Student: The target is a bacterial ABM domain-containing protein: MSTAAERKEQSEMTNFVLINPFEVPDEVGDDRFLEGWGRAADYMRSQRGFVGSRLHRAVSPDPRFRFVNVAEWASPQDFRAAVTSPEFRAMAAGTPPNHPALYEVVRVV

The starting antibody Fv is: VH: QVQLQESGPGLVKPSETLSLTCTVSGGSVSSSTYDWGWIRQPPGKGLEWIGSIAEAEYTFYNPSLKSRVTISVDTSKNQFSLKMNSMTAADTAVYYCARGKWYFDEGNWFQGSALTDYWGQGTLVTVSS VL: QSALTQPPSVSGAPGQRVAISCTGSSADIGGGIIIHWYQQLPRTAPKLLIYGGDKRHSGVPDRFSGSQSGTSASLVITGLQPEDEADYFCQSLDGFTGRVVFGTGTKVTVL

Modelled complex:
């Protein structure tokens, strides 16, 4: 249903997307991980440019990345400011290995 | 130029609390650029980070010491302090106060590292019964 | 807890080149872990020498250089001078614990 112009406009209007897969050790239970994520989400909710976040749990067996966070940001600069603060550093301690990167949408179907 | 001056007792009895203060001149302990920390060195041995405080508010502690360490700021005196409970002989060391900051690689916004860019002269604390 | 391993000592004659390694696990040094280096002259406080893996701090002579690759980092002193006799420590951050981690230290002796 979307035309090429609508897909381009949606891409230009679409915010930037943080995708952060977590390598959560088996010793870290889901509840402990979700508590840490909740604290980070509370911090991010108050930051300039934060739009929203969805945390995903793997449904396949024996996943390398048990959780993947997908968050939407208005600009790369707003995201950088949020993750380089002493406040973020203080709450991010104890975070399992993770591989965040910021993306933009280049195709929509 | 920043100057850091440690003060406090040189001798502490076992089980007692160490209290050290660092007086900052040539800068502000509430700086948004720098953090303020404590590092110790047992005689003839290596360096151990104790913890730091940023923006007079955000504390970072070595997990192995966290249960007995408190770092705080007195902005009216431009000082930051270390309290360490339950001292033992293993805590005998030179204690340094230090100025640091968070370093970011220009090519990777997600990778930061703590950096110490100025050290006080250090003060020896001996724990002896 | 992470550990950064350095050789206990290295030595060289004046004018020679010495190199100090700093080795950790993949989690400590692998791609993206940043190493800083400190010099501690006898009976003095440490001072920052190299930051960000390869950048000299203000006032540090250009005979000091740093590099990182894989799970290790290296500090190189070319044109070794008697005043370079000191202990040298690498330092990183353990991203999981938030712990600042110092290397085991290397004593440089000038023969």
């Amino acid at each position: 249903m979307s035309t090429a112009a609508e897909r381009k406009e949606q891409s230009e209007m679409t915010n930037f997307v943080l995708i952060n897969p977590f390598e959560v050790p088996d010793e870290v239970g889901d509840d402990r991980f979700l508590e840490g994520w909740g604290r980070a989400a509370d911090y991010m909710r108050s930051q300039r440019g934060f739009v929203g976040s969805r945390l995903h749990r793997a449904v396949s067996p024996d996943p390398r990345f048990r959780f993947v966070n997908v968050a939407e940001w208005a600009s790369p600069q707003d995201f950088r400011a949020a993750v380089t603060s002493p406040e973020f550093r203080a709450m991010a301690a104890g975070t399992p290995p993770n591989h965040p990167a910021l993306y933009e949408v280049v195709r929509v179907v | 130029q920043v100057q850091l001056q440690e003060s406090g007792p040189g001798l502490v009895k076992p089980s007692e609390t160490l209290s050290l203060t660092c007086t900052v001149s040539g800068g502000s302990v509430s700086s948004s650029t720098y953090d303020w920390g404590w590092i110790r060195q047992p005689p003839g041995k290596g360096l151990e980070w104790i913890g730091s405080i940023a923006e007079a508010e955000y504390t970072f502690y070595n997990p192995s010491l966290k249960s007995r360490v408190t770092i705080s700021v007195d902005t009216s005196k431009n000082q930051f302090s270390l309290k360490m409970n339950s001292m033992t002989a293993a805590d005998t060391a030179v204690y340094y106060c230090a100025r640091g900051k968070w370093y970011f690689d220009e090519g990777n916004w997600f990778q930061g590292s703590a950096l110490t860019d100025y050290w006080g002269q250090g003060t020896l604390v001996t724990v002896s019964s | 807890q992470s550990a950064l391993t350095q050789p206990p000592s290295v030595s060289g004659a004046p004018g020679q080149r010495v190199a100090i390694s700093c080795t950790g696990s993949s989690a400590d040094i692998g791609g993206g872990i940043i190493i800083h280096w400190y010099q501690q002259l006898p009976r003095t406080a440490p001072k920052l020498l190299i930051y960000g893996g390869d950048k000299r701090h203000s006032g540090v002579p250009d005979r000091f250089s740093g590099s990182q690759s894989g799970t290790s980092a290296s500090l190189v002193i070319t044109g070794l001078q008697p005043e370079d006799e000191a202990d040298y420590f690498c330092q990183s951050l353990d991203g999981f614990t938030g712990r600042v981690v110092f290397g085991t230290g290397t004593k440089v002796t000038v023969l």

Every structure and binding verdict here comes from computation rather than experiment.

Numbering each chain sequentially, is the first step, VH Tyr58Ser/Phe60Tyr, favourable?

Tutor: No, it is predicted to be strongly unfavourable, so the parent stays. In CDR-H2, Tyr58 lies against target Pro86, Glu87 and Ala90 and hydrogen-bonds to Glu87, while Phe60 meets target Arg89 and Ala90. The variant cannot be placed reliably. Losing the Tyr58 ring may be costly, but neither edit is isolated.

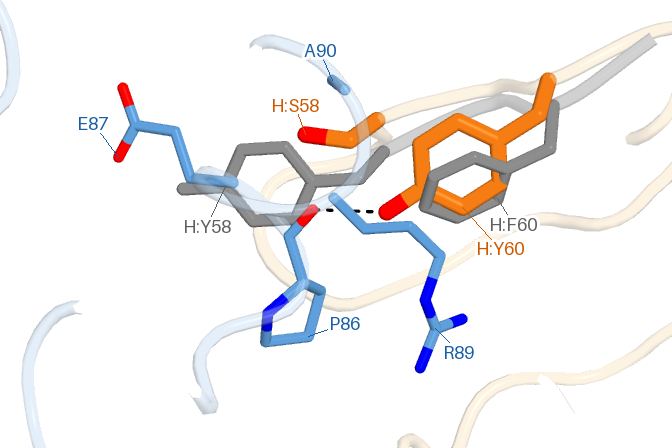
VH Tyr58Ser/Phe60Tyr beside target Pro86, Glu87, Arg89 and Ala90, with old side chains gray, new ones orange and target residues blue. Dashes in these pictures mark polar contacts in a single prediction; a bond that most other predictions lack is treated as absent in the text.

Student: Which binds more tightly, VH Tyr58Asp/Phe110Leu or the parent?

Tutor: The parent, by a wide predicted margin. Its Phe110, in CDR-H3, rests on target Leu18, Phe79, Pro100 and Ala101. The variant has no dependable pose, but leucine may underfill that hydrophobic patch, and aspartate may repel target Glu87.

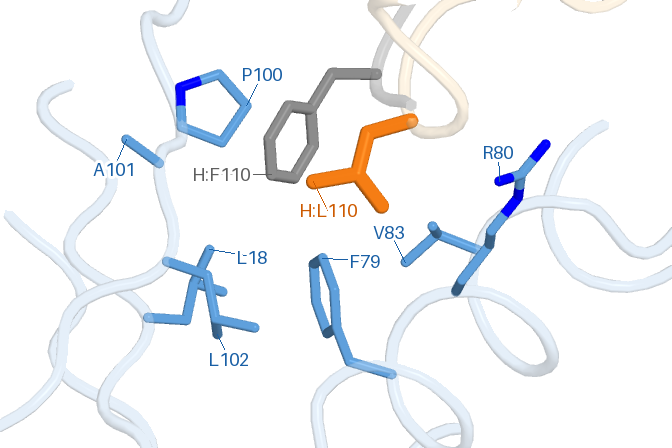
VH Phe110Leu, overlaid on the parent's pose, near target Leu18, Phe79, Pro100 and Ala101.

Student: Verdict on VH Phe60Trp/Phe110Ala?

Tutor: Detrimental in the model, and not kept. The pose shifts, and Trp60 adds contact with target Pro86 and a hydrogen bond to the Arg89 backbone. VH Ala110 keeps the phenylalanine's other partners but loses target Leu18. The lost hydrophobic bulk plausibly outweighs the gains.

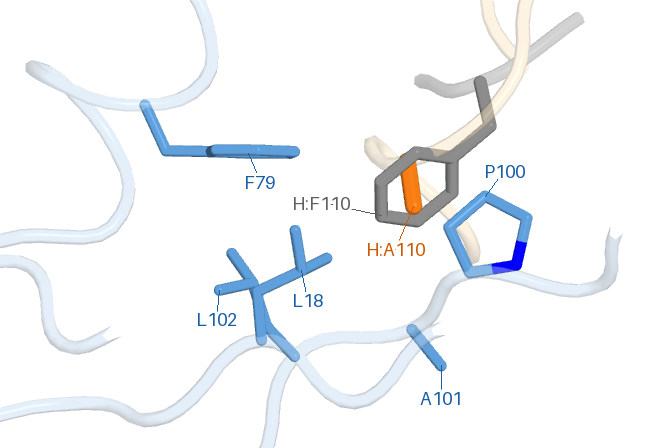
VH Phe110Ala near target Leu18, Phe79, Pro100 and Ala101.

Student: True or false: VH Glu106Gln/VL Gly95Pro weakens binding.

Tutor: False; predicted binding barely shifts, and the parent stays. Neither position, in CDR-H3 and CDR-L3 respectively, holds the target steadily before or after, though VL Phe96 gains contact with target Pro97.

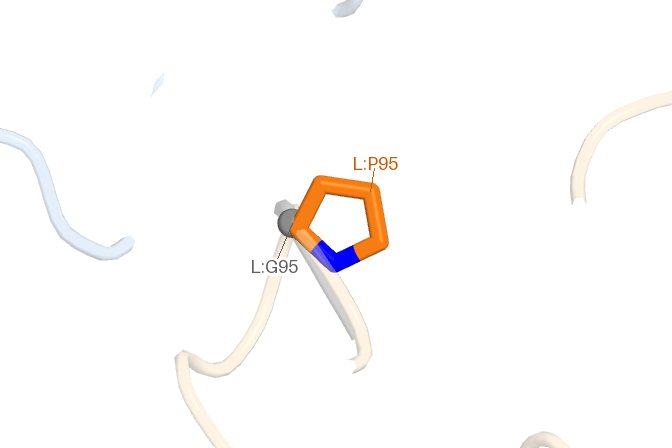
VL Gly95Pro, with no target residue close enough to draw.

Student: Is VL Phe96Tyr/Gly98Asn predicted to bind more strongly?

Tutor: Yes, and it becomes the parent. In CDR-L3, Phe96 only grazes target Gly94, whereas Tyr96 settles against Gly94 and Thr95, with a hydrogen bond between its backbone and that of Gly94. VL Asn98 hydrogen-bonds to target Arg89, where glycine has no lasting contact. Either edit, or both, may help anchor this loop.

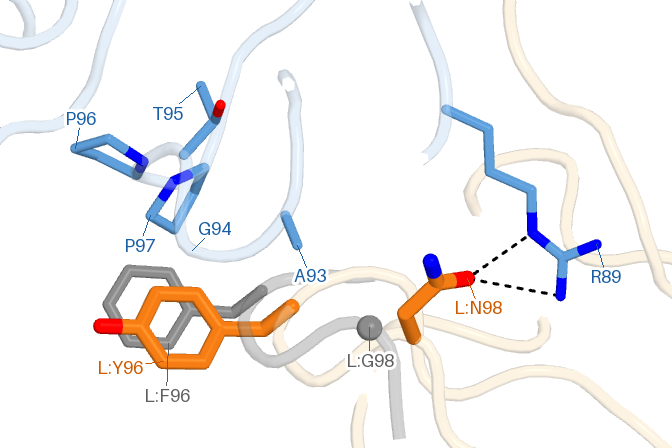
VL Phe96Tyr/Gly98Asn beside target Arg89, Gly94 and Thr95.

Student: Is VL Leu93Tyr/Val100Ser a favourable step?

Tutor: Yes, it is predicted to be favourable and is carried forward. VL position 93 only brushes target Arg89 either way, and position 100 has no stable contact. VH Phe110 loses target Ala101, and VL Asn98 loses its earlier hydrogen bond to target Arg89, although it is modelled bonding to that residue's backbone. These contacts do not explain the gain.

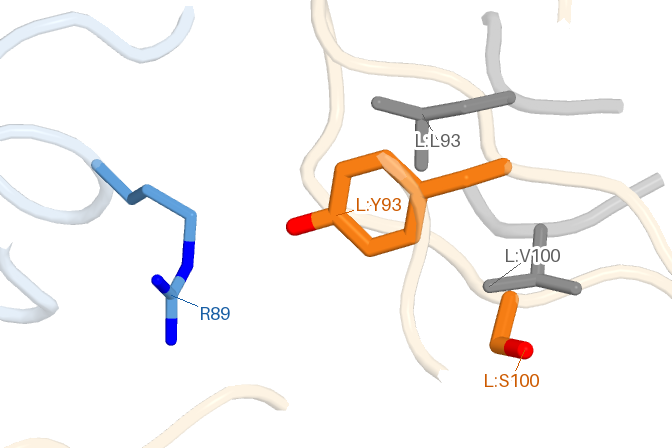
VL Leu93Tyr/Val100Ser with target Arg89.

Student: Compare VL Ile29Thr/Gly95Tyr with this parent: which binds more tightly?

Tutor: The parent is expected to, by far. Thr29, in CDR-L1, newly skims target Asn98 and His99, while VL position 95 trades a faint touch on target Ala93 for one on Gly94. Such marginal contacts leave the drop unexplained.

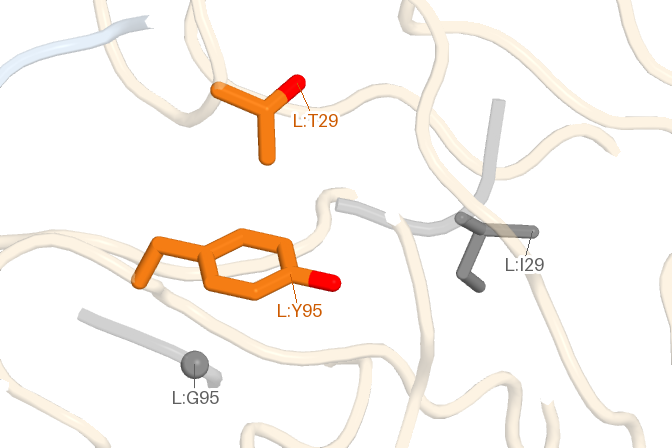
VL Ile29Thr/Gly95Tyr, with no target residue within drawing range.

Student: Verdict on VH Gly112Ala/VL Lys55Asn?

Tutor: Strongly detrimental by prediction, so it is dropped. Neither site, in CDR-H3 and CDR-L2, engages the target steadily in either design. The cause may be indirect, perhaps a loop shape that needs glycine's flexibility.

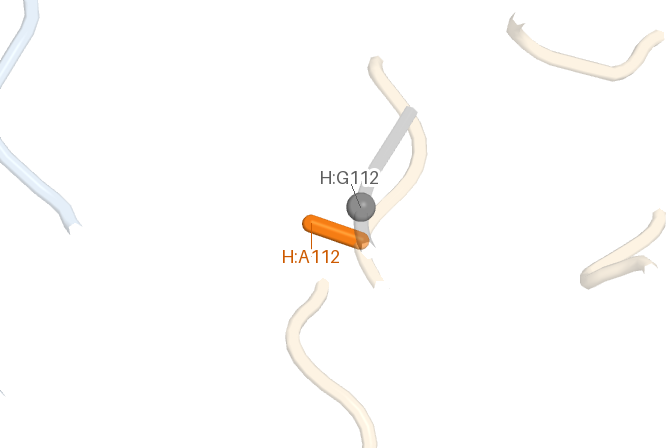
VH Gly112Ala, with no target residue near enough to show.

Student: True or false: VH Glu55Ser/VL Gly95Tyr makes a weaker binder.

Tutor: True, much weaker in the model, and the parent stands. Glu55 leans on target Pro86, which the shorter serine hardly reaches. VL Tyr95 only grazes target Ala92 and Ala93. A salt bridge from VH Asp35 to target Arg89 appears, and VL Asn98 meets target Ala93, without rescuing the design.

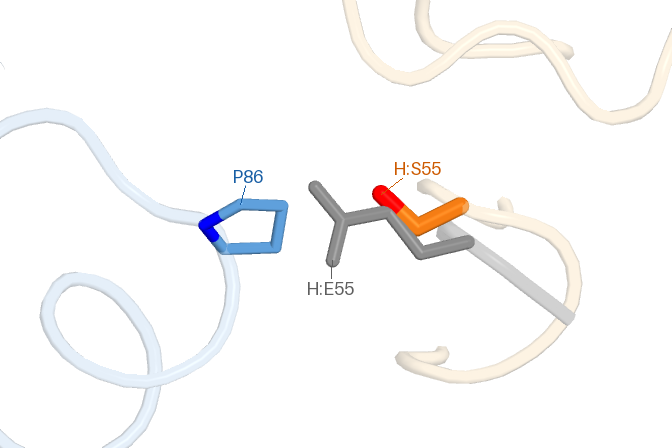
VH Glu55Ser beside target Pro86.

Student: Is VL Tyr96Phe/Asn98Gly predicted to bind more strongly?

Tutor: No, far more weakly, so Tyr96 and Asn98 stay. Reverting them removes the hydrogen bonds to the target backbone at Gly94 and Arg89 and loosens the packing on Gly94 and Thr95. The parent's salt bridge from VH Glu106 to target Arg80 also goes. This supports the pair without separating its members.

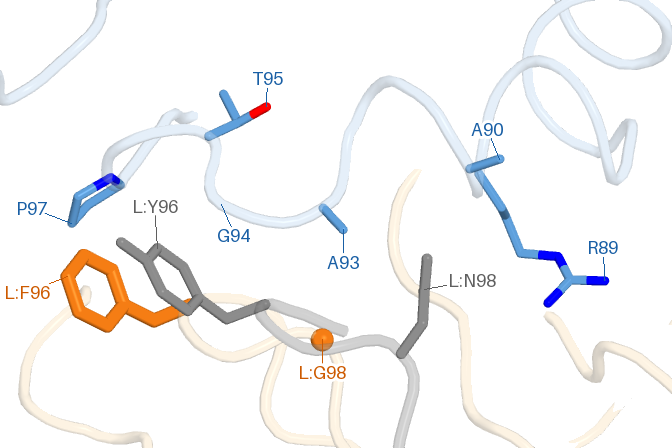
VL Tyr96Phe/Asn98Gly near target Arg89, Gly94, Thr95 and Pro97.

Student: Is VH Trp109Gly/VL Gly95Tyr favourable?

Tutor: No, the prediction is very unfavourable, and it is discarded. Trp109 spreads its indole over target Pro76, Phe79 and Arg80, whereas glycine merely brushes Pro100. VH Tyr58 also loses its hydrogen bond to target Glu87. Removing the ring probably hurts, but VL Tyr95, again scarcely in contact, features in two other large drops.

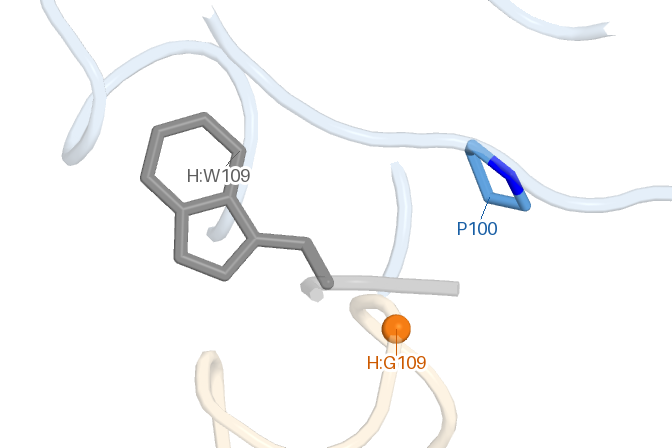
VH Trp109Gly near target Pro100, with the parent overlaid on the new pose.

Student: Which binds more tightly, VH Ala114Leu/VL Ile29Thr or the parent?

Tutor: Neither; their predictions look equivalent, so the parent remains. Both sites lack steady contact before and after, and the VH Asp35 bridge to target Arg89 appears without evident benefit. Thr29 seems tolerable, which casts more suspicion on its earlier partner, VL Gly95Tyr.

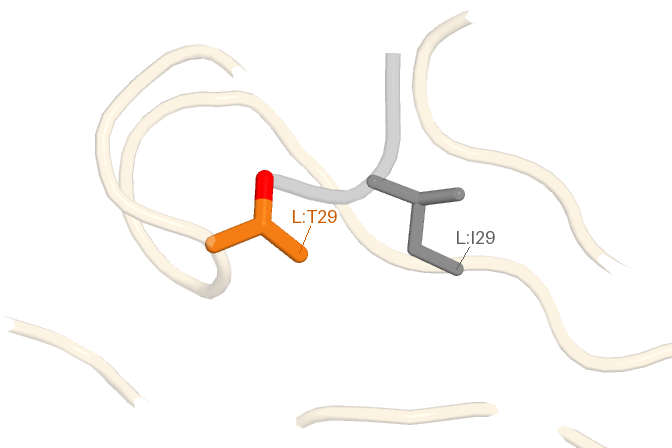
VL Ile29Thr, with the parent overlaid on the new pose and no target residue close enough to draw.

Student: Verdict on VH Asn108Asp/VL Ile29Thr?

Tutor: Detrimental as computed, and not adopted. VL Thr29 gains target Pro97 and VH Phe110 regains target Ala101, while VH position 108 has no firm contact either way. Contacts do not account for the loss; the added negative charge might unsettle CDR-H3.

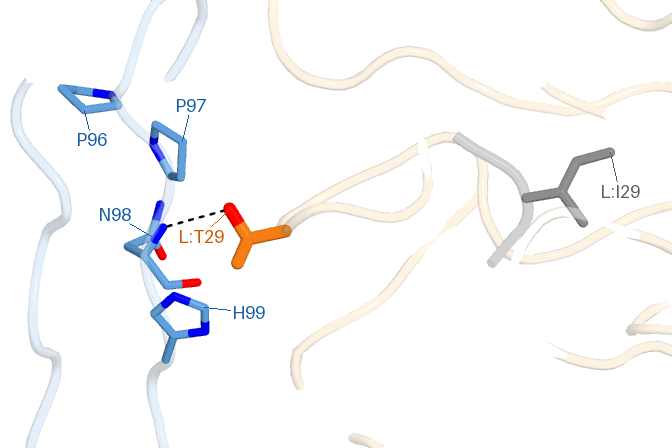
VL Ile29Thr near target Pro96, Pro97, Asn98 and His99, with the parent overlaid on the new pose.

Student: True or false: VH Trp102Val/Phe110Glu weakens binding.

Tutor: True, predicted binding falls sharply, and the parent is retained. Val102 still meets target Arg89, as tryptophan does. But Phe110 nestles among target Phe79, Val83, Phe88 and Pro100, whereas glutamate just skims Phe79, probably because a charge suits that oily patch poorly. VH Asp35 and VL Tyr93 gain polar links to target Arg89, while VH Glu106 loses its salt bridge.

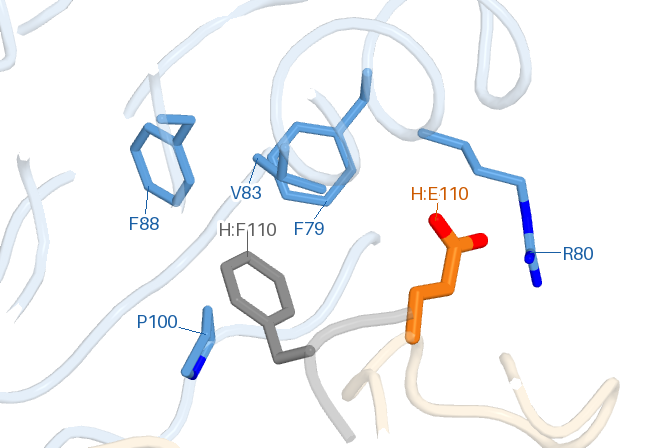
VH Phe110Glu near target Phe79, Val83, Phe88 and Pro100.

Student: Which design is best overall?

Tutor: The one carrying VL Leu93Tyr/Phe96Tyr/Gly98Asn/Val100Ser, with VH unchanged. It is predicted to bind far better than the start, with moderate confidence in its interface.

Its sequence is: VH: QVQLQESGPGLVKPSETLSLTCTVSGGSVSSSTYDWGWIRQPPGKGLEWIGSIAEAEYTFYNPSLKSRVTISVDTSKNQFSLKMNSMTAADTAVYYCARGKWYFDEGNWFQGSALTDYWGQGTLVTVSS VL: QSALTQPPSVSGAPGQRVAISCTGSSADIGGGIIIHWYQQLPRTAPKLLIYGGDKRHSGVPDRFSGSQSGTSASLVITGLQPEDEADYFCQSYDGYTNRSVFGTGTKVTVL

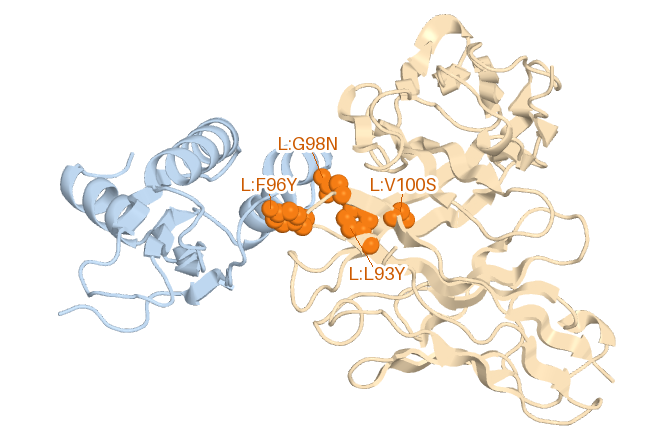
The final complex, target pale blue and binder pale orange, with side chains that differ from the start as orange spheres.

Student: What does this target want from a binder?

Tutor: The predictions favour aromatic rings against its helical surface: VH Tyr58 and Phe60 along target Pro86 to Ala90, VH Trp109 over target Pro76, Phe79 and Arg80, and VH Phe110 in the hydrophobic patch around target Phe79. VH Trp102 and Phe104 add packing, VH Glu55 reaches target Pro86, and acidic VH Glu106 pairs with target Arg80.

In VL, they favour Tyr96 with Asn98, hydrogen-bonding to the target backbone, and Tyr93 with Ser100, for unclear reasons. They disfavour shrinking or charging VH positions 58 and 110, stripping the ring from VH 109, and putting tyrosine at VL 95. Even sites without contacts can be sensitive, and because the edits come in pairs, each single-residue preference remains an inference.